The target is ribosomal protein bS18-alanine N-acetyltransferase from Bacillota, an enzyme that acetylates the amino terminus of bS18. Its binding site combines a β-strand with neighboring helices, forming a hydrophobic patch bordered by charged and polar side chains. The binder is a 118-residue nanobody, numbered sequentially along its chain. All structures and outcomes described here are computed predictions that have not been verified by measurement.

Target sequence: MQPADAPALYKIECEAFSKPWSVSSLTALACAPNAIARIALIGEDIVGYYSLYRSFEEGDINNIAVRSDMRGRGIGTLLMRDMLSVCKQSGIDRLFLEVRASNVAAIALYEKFSFRQYSVRKKYYDGEEDAFQYALLI

Starting nanobody sequence: QVQLQESGGGLVQAGGSLRLSCAASAANIDDYLLGWYRQAPGKERAAAAAASSLGVTLAADSVKGRFTISRDNAKNTVYLQMNSLKPEDTAVYYCAAWEVEYPSIQYWGQGTQVTVSS

The predicted pose of the binder on its target:
């Protein structure tokens, strides 16, 4: 992921999330030394991405997103497999995330890869929607 | 069951190119993600590049712009074009396949050695 990718990723963010990361935040992510962020392409076109922040052996997943017209085609699986491989190579052995309770597609993807819910943060999103907390031991 | 056979490895000088091929045998290869992993001496096996049946690709930052994955669904074959090779690209390169809907279902080839001399 490069800073120049941020505008295209912002469009994917706007499609996928009610509170999308800004172009400036995505640019900062591309430059952050503790970030792992990678993109999926068709030719030159960005069709999905993921990002996480690492701290020693832990990773905090920020987002996994696929362009809306490309969903249901295995791209989420491609991104997740790449993320797990990169984490293993980097010495990360524990992954954590928060996800909106309503985000059924993302939850299904995480559970398909053996993430397990360990907690709930009540009304975490906008004071109105619960966050499910998931973890994976790699 | 999927069987994978890599070919095209060998010895090459730094700055050179190689093209790896992986022939896949499966009744329904379009249901699989195909990819290339590499294992350098003393290191864990790491992703190099992957491709879906739709032509979606992803590559490691260390190889971005130098390696190009392509997939020929009619031939059940995935290719890795490796350009501008560096000594740190020296590794055993493995072809791999994962079932799209059941990611725990995975298959690996035997590997092909790539050696890049300085």
């Amino acid at each position: 992921m490069q800073p120049a990718d941020a505008p295209a990723l912002y469009k994917i963010e706007c499609e996928a999330f009610s509170k999308p990361w800004s172009v400036s935040s995505l640019t900062a992510l591309a430059c952050a030394p503790n970030a792992i962020a990678r993109i999926a392409l068709i030719g030159e076109d960005i069709v999905g991405y993921y990002s996480l922040y690492r701290s020693f052996e832990e990773g905090d997943i920020n987002n996994i997103a696929v362009r809306s017209d490309m969903r249901g085609r295995g791209i989420g699986t491609l991104l997740m497999r790449d993320m797990l491989s990169v984490c293993k190579q980097s010495g990360i052995d524990r992954l954590f995330l928060e996800v909106r309770a309503s985000n059924v597609a993302a939850i299904a993807l995480y559970e398909k890869f053996s993430f397990r819910q360990y907690s709930v943060r009540k009304k975490y999103y906008d004071g109105e929607e619960d966050a499910f907390q998931y973890a994976l031991l790699i | 069951q999927v069987q994978l056979q890599e070919s095209g490895g060998g010895l090459v000088q730094a700055g050179g190119s190689l093209r790896l091929s992986c022939a896949a045998s499966a009744a329904n290869i379009d249901d699989y993600l195909l990819g290339w992993y590499r294992q350098a001496p003393g290191k864990e096996r790491a992703a190099a590049a992957a491709a879906s049946s739709l032509g979606v690709t992803l590559a490691a930052d260390s190889v971005k712009g130098r390696f190009t994955i392509s997939r020929d669904n009619a031939k059940n074959t995935v290719y890795l074009q490796m350009n501008s090779l560096k000594p740190e690209d020296t590794a055993v390169y493995y072809c791999a396949a994962w079932e799209v809907e059941y990611p725990s279902i995975q298959y690996w080839g035997q590997g092909t050695q790539v050696t890049v001399s300085s």

In the starting model, the binder's CDR2 lies along the target strand, where its Thr57 and Ala59 use their backbones to hydrogen-bond with target Leu41 and Arg38, respectively. Binder Val56 and Leu58 cover the patch formed by target Ile39, Ala40, Ile42, Ile75 and Leu78, while binder Leu54 rests against target Arg73. Leu33 of CDR1 meets target Thr77 and Leu78. In CDR3, Trp98 lies against target Arg81, the Val100 backbone hydrogen-bonds to target Lys112, and Pro103 contacts target Lys112 and Phe113. Each trial mutates the baseline, meaning the best design up to that point.

## Trial 1: Y102N/Q106E

In terms of binding the target, Y102N/Q106E is predicted to make the binder superior to the starting design. In CDR3, Gln106 only grazes target Arg81, whereas the negatively charged Glu106 forms a salt bridge with it. Binder position 102 has no lasting target contact as either tyrosine or asparagine, although neighboring Pro103 gains a contact with target Thr77. The charge pair is a plausible source of the improvement, but the two mutations are not tested separately. Both are carried forward.

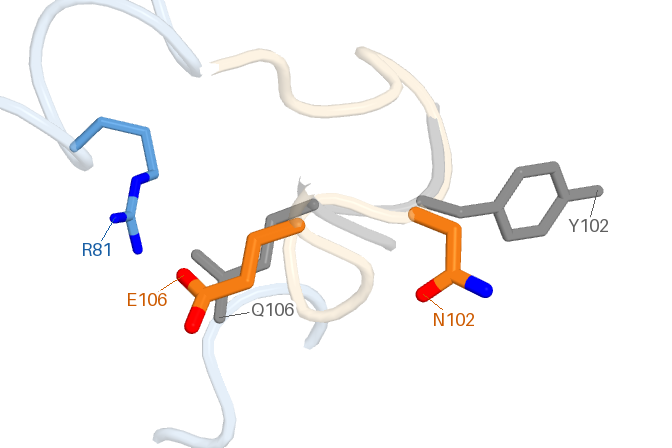
The Q106E/Y102N mutations and target Arg81, with old side chains in gray, new ones in orange and the target in blue. Each close-up shows one of several predicted models, with close polar atoms joined by dashes; some don't hold up in repeat predictions, and the text doesn't count them.

## Trial 2: G55L/E106R

The complex formed by the binder bearing G55L/E106R is expected to be much looser than the baseline complex. Before mutation, Gly55 of CDR2 brushes target Leu41 and Ile42, and binder Glu106 pairs with target Arg81. Afterward, the binder cannot be placed reliably. Leucine may strain the CDR2 turn, and arginine would replace an attractive charge pair with a repulsive one, so either could be responsible.

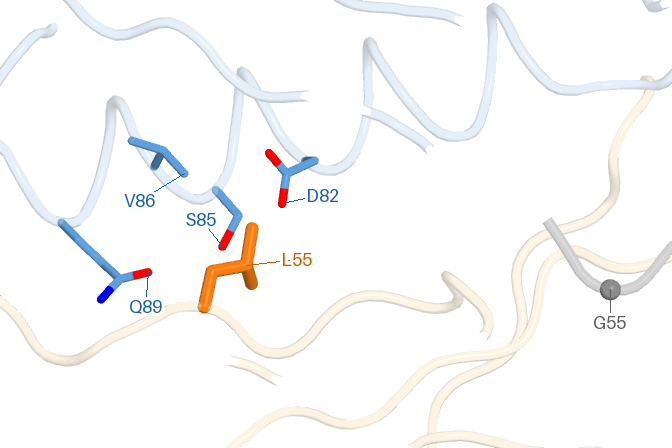
G55L, with the variant overlaid on the baseline pose and target Asp82, Ser85, Val86 and Gln89 drawn.

## Trial 3: E101L

For the E101L variant, predicted affinity falls sharply relative to the baseline. Glu101 of CDR3 makes only marginal contact with target Lys112, yet the leucine variant has no well-defined bound arrangement. So light a contact does not explain the size of the loss, although the acid may provide longer-range attraction or support the loop's shape.

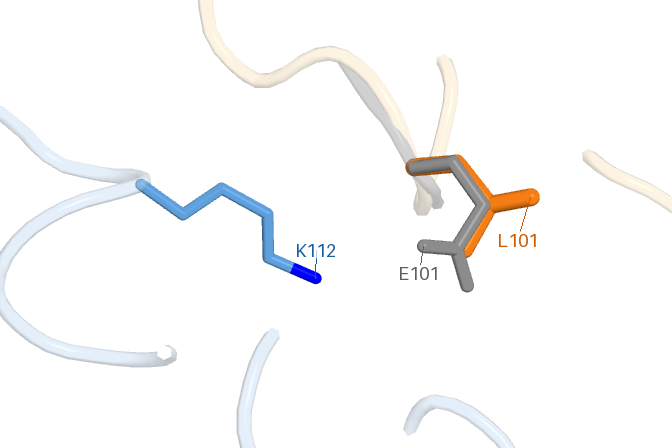
E101L beside target Lys112.

## Trial 4: S104G

The S104G variant is predicted to bind the target less well than the baseline. Neither serine nor glycine at this CDR3 position maintains contact with the target, so the contacts offer no explanation. Glycine may make the loop more flexible and thus costlier to order on binding.

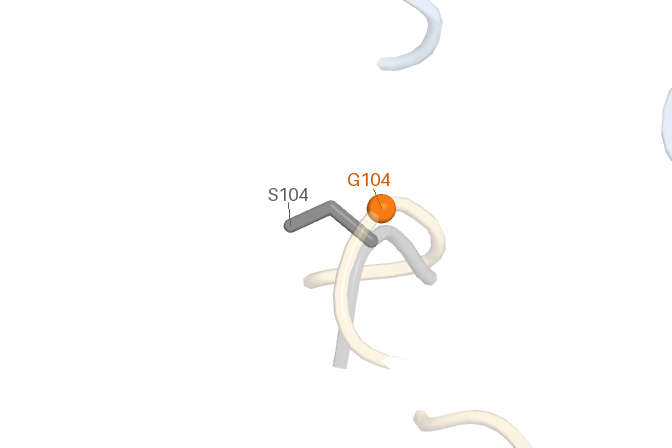
S104G, with no target residue near enough to be drawn.

## Trial 5: L54S

The modelled interaction made by the L54S variant loses strength against the baseline. Leu54 of CDR2 lies against target Arg73, which the shorter serine scarcely reaches. The salt bridge between binder Glu106 and target Arg81 also disappears. Arginine offers a hydrocarbon stem as well as a charge, and leucine probably covers that surface better than a small polar residue can.

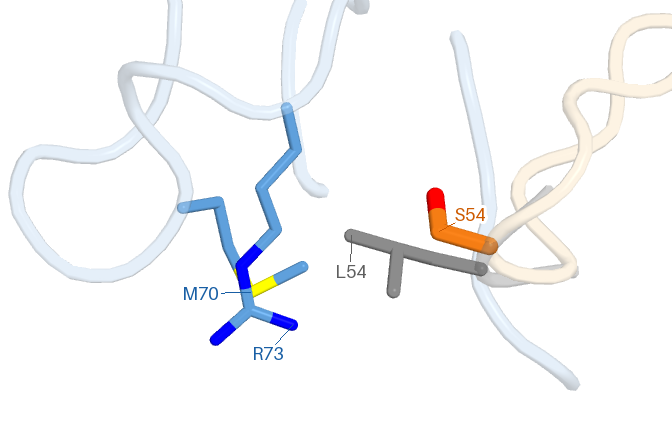
L54S with target Met70 and Arg73.

## Trial 6: V56I

Should the binder carry V56I, its affinity is expected to fall below that of the baseline. Val56 of CDR2 nestles among target Ala40, Ile42, Val47, Ile75 and Leu78. Isoleucine, although larger, loses the Ala40 and Leu78 contacts. Elsewhere, binder Asp61 loses a salt bridge to target Arg38, and binder Pro103 leaves target Thr77. The pocket appears to be filled by valine already, so an extra carbon may displace the binder.

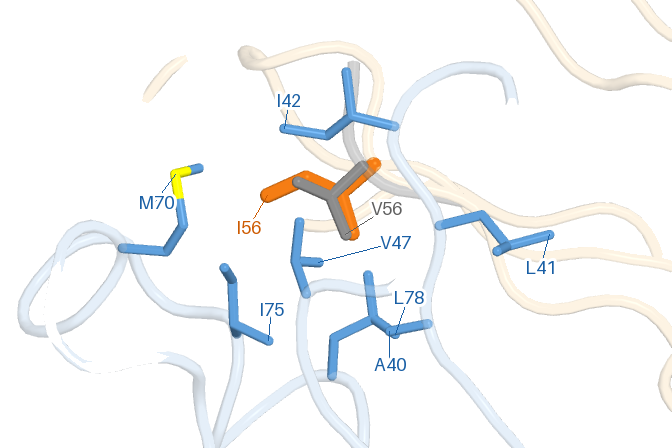
V56I among target Ala40, Ile42, Val47, Ile75 and Leu78.

## Trial 7: L54S/G55F

For binding the target, L54S/G55F is predicted to leave the binder far inferior to the baseline. These adjacent CDR2 residues originally sit by target Arg73, Leu41 and Ile42, but the variant has no dependable position on the target. Because L54S alone costs less, the additional damage probably comes from replacing glycine with a bulky ring, whether independently or in combination with the serine.

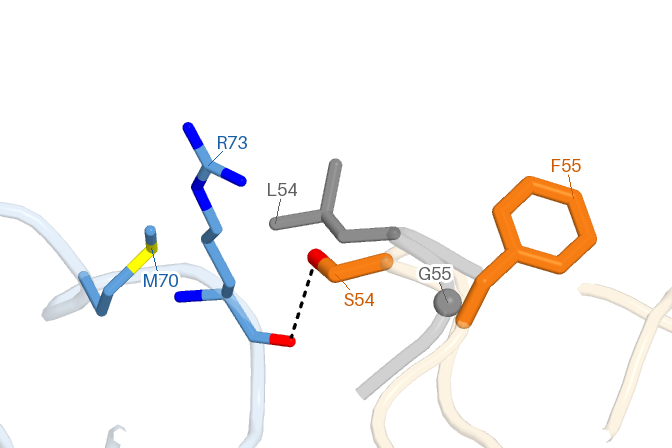
L54S/G55F with target Met70 and Arg73.

## Trial 8: T57R

With the binder bearing T57R, the computed complex is much looser than with the baseline. This CDR2 position keeps its main-chain hydrogen bond to target Leu41. Arginine adds packing against that residue, a hydrogen bond to the backbone of target Gly43 and a salt bridge with target Glu44, while binder Pro103 loses contact with target Thr77. These changes do not account for the large decline, which shows that added contacts need not improve a design.

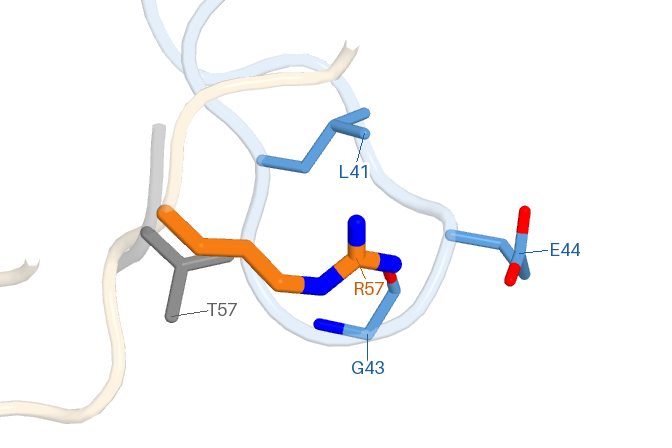
T57R with target Leu41, Gly43 and Glu44.

## Trial 9: T57V

For the T57V variant, modelled affinity falls relative to the baseline. The main-chain hydrogen bond to target Leu41 again persists, leaving no lost contact to explain the result. Valine resembles threonine in shape but lacks its hydroxyl. Taken with T57R, this suggests that a small polar side chain suits the position, perhaps through solvation or support of CDR2.

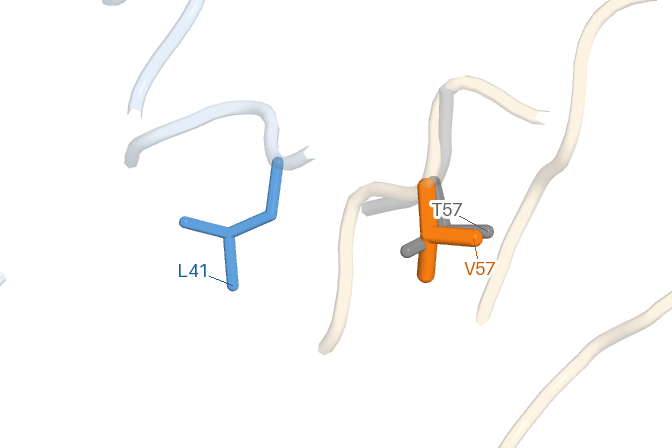
T57V beside target Leu41.

## Trial 10: L58V/P103Y

The L58V/P103Y variant is expected to bind far worse than the baseline. There, Leu58 of CDR2 contacts target Ile39, Ala40, Leu79 and Asp82, and Pro103 of CDR3 contacts target Thr77, Lys112 and Phe113. No convincing complex emerges once both are replaced. Valine shortens the reach of one anchor, while tyrosine adds bulk and removes a backbone constraint at the other, and their effects cannot be separated.

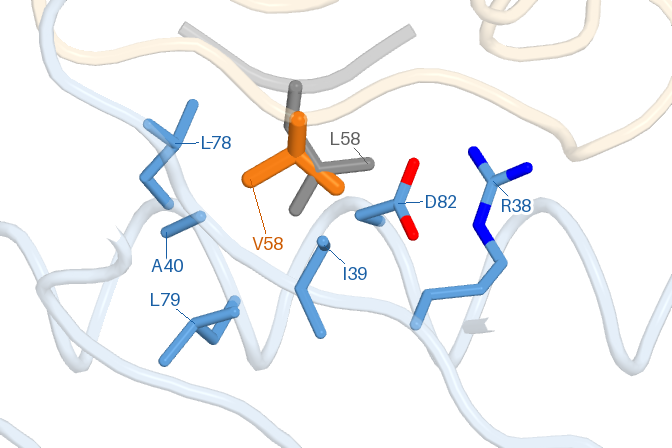
L58V with target Arg38, Ile39, Ala40, Leu78, Leu79 and Asp82.

## Trial 11: G55T/L58A

The predicted interaction made by the G55T/L58A variant weakens greatly against the baseline. Its placement is too uncertain for new contacts to be assigned. Alanine removes most of the side chain that meets target Ile39, Ala40, Leu79 and Asp82, and threonine puts a branched residue into the CDR2 turn near target Leu41 and Ile42. Lost packing, a distorted turn or both could underlie the result.

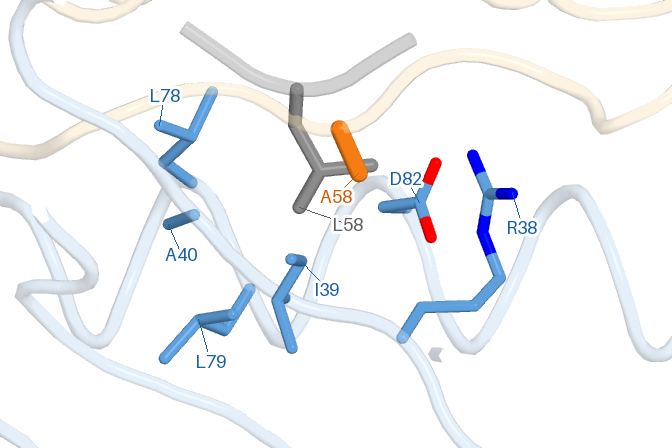
L58A, with the variant overlaid on the baseline pose and target Arg38, Ile39, Ala40, Leu78, Leu79 and Asp82 drawn.

## Trial 12: L54I/V56I

Should the binder carry L54I/V56I, its affinity is predicted to drop far below that of the baseline. Binder Leu54 and Val56 originally engage target Arg73 and the hydrophobic pocket, respectively, but the variant does not settle into a clear binding mode. The loss exceeds that of V56I alone, suggesting that branching nearer the backbone at position 54 adds a penalty, at least in this combination.

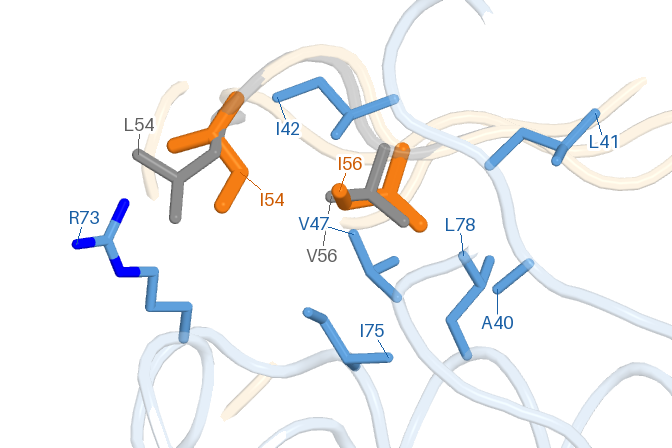
V56I/L54I with target Ala40, Ile42, Val47, Arg73, Ile75 and Leu78.

## Trial 13: G55F

In terms of predicted binding, G55F makes the binder markedly inferior to the baseline. Binder Gly55 only skims target Leu41 and Ile42, yet replacing it is enough to leave the bound orientation unresolved. Variants with leucine or threonine here also fare poorly, although they carry second mutations. Glycine adopts backbone angles unfavorable to other residues, and the CDR2 turn may depend on that freedom.

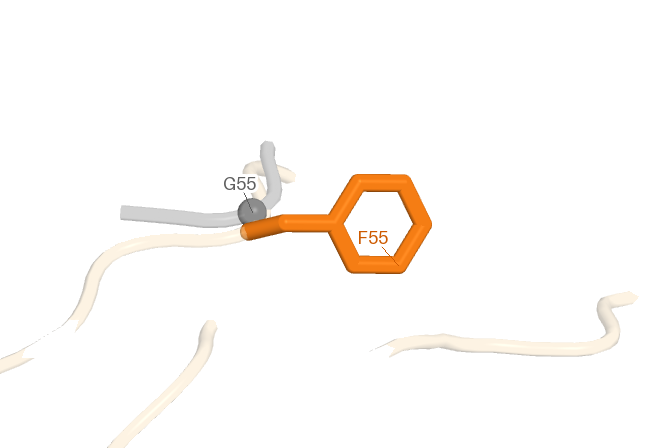
G55F, with no target residue within drawing distance.

## Trial 14: L58I

The complex formed by the binder bearing L58I is predicted to be much tighter than the baseline complex. Isoleucine at this CDR2 position retains contact with target Ile39 and Asp82 but exchanges target Ala40 and Leu79 for Leu78. Binder framework residue Tyr37 also comes to rest on target Ser85. Since leucine and isoleucine are isomers, the gain probably reflects shape, with isoleucine seating better between the target's strand and helix. L58I joins the baseline.

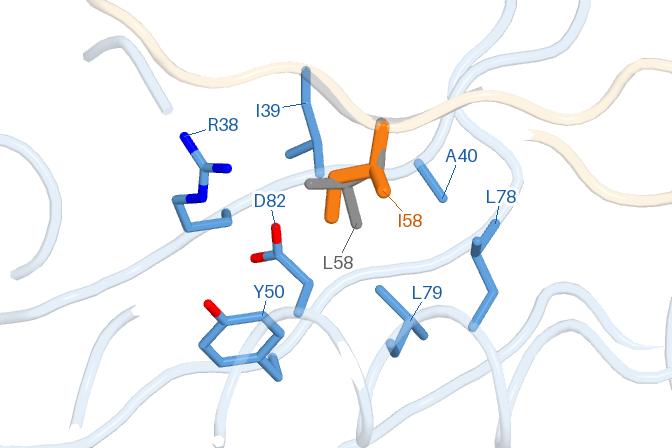
L58I with target Arg38, Ile39, Ala40, Tyr50, Leu78, Leu79 and Asp82.

## Trial 15: A50M

For the A50M variant, computed affinity rises over the updated baseline. Ala50 of CDR2 hardly reaches target Leu78, whereas methionine extends to lie against target Arg81 and Asp82. Binder Tyr37 gains a hydrogen bond to target Ser85, and binder Ile58 adds contact with target Arg38. The long, flexible side chain appears to fill space along the helix that alanine leaves empty. A50M is retained.

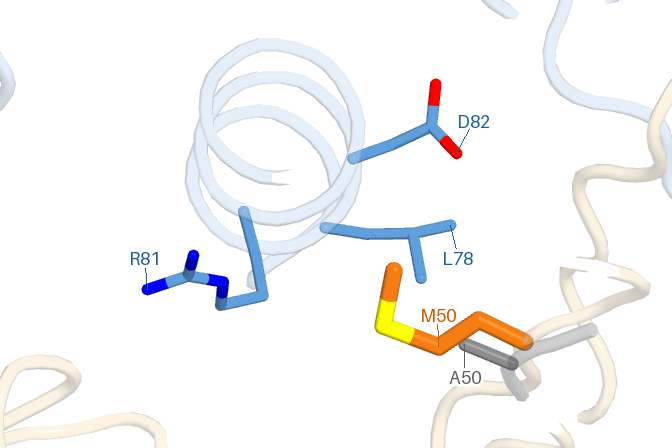
A50M with target Leu78, Arg81 and Asp82.

## Final design and target preferences

The best design overall carries A50M/L58I/Y102N/Q106E. Its interface is modelled with confidence, and it is predicted to bind far better than the starting nanobody.

Final sequence: QVQLQESGGGLVQAGGSLRLSCAASAANIDDYLLGWYRQAPGKERAAAAMASSLGVTIAADSVKGRFTISRDNAKNTVYLQMNSLKPEDTAVYYCAAWEVENPSIEYWGQGTQVTVSS

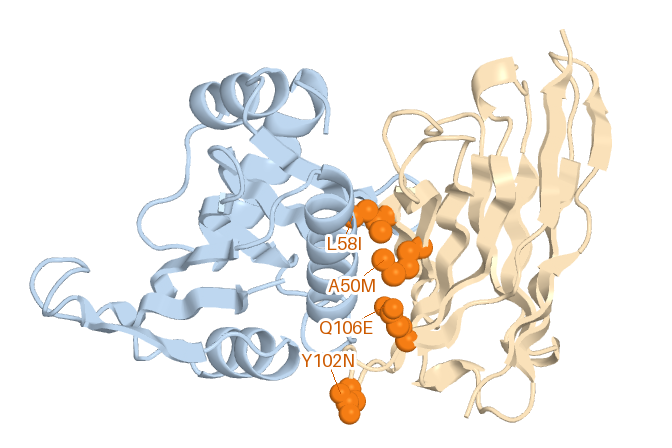
The whole final complex, with the target in pale blue, the binder in pale orange and side chains that differ from the start as orange spheres.

The predictions favor a binder whose CDR2 backbone hydrogen-bonds to target Leu41 and Arg38 while closely fitted nonpolar side chains cover the adjoining surface. On the binder, this means leucine at 54 against target Arg73, valine at 56 in the hydrophobic pocket, isoleucine at 58 between strand and helix, and methionine at 50 along target Arg81 and Asp82. Glycine at 55 and threonine at 57 are preferred over every replacement tried.

Binder Leu33, Trp98, Val100 and Pro103 extend the interface across the helices, and framework Tyr37, Ala46 and Ala47 reach target Ser85 or Gln89, although none is tested individually. Glutamate is favored over leucine at binder position 101. It is also a reasonable choice at 106, but its effect there is never isolated, and its salt bridge is not among the final model's contacts.

The predictions disfavor adding a side chain at binder position 55, enlarging Val56, shortening Leu54 to serine and placing glycine at 104. Smaller residues at 58, tyrosine at 103 and arginine at 106 also warrant caution, although each appears only in a double mutant. At this site, side-chain shape appears to matter more than added bulk or added contacts.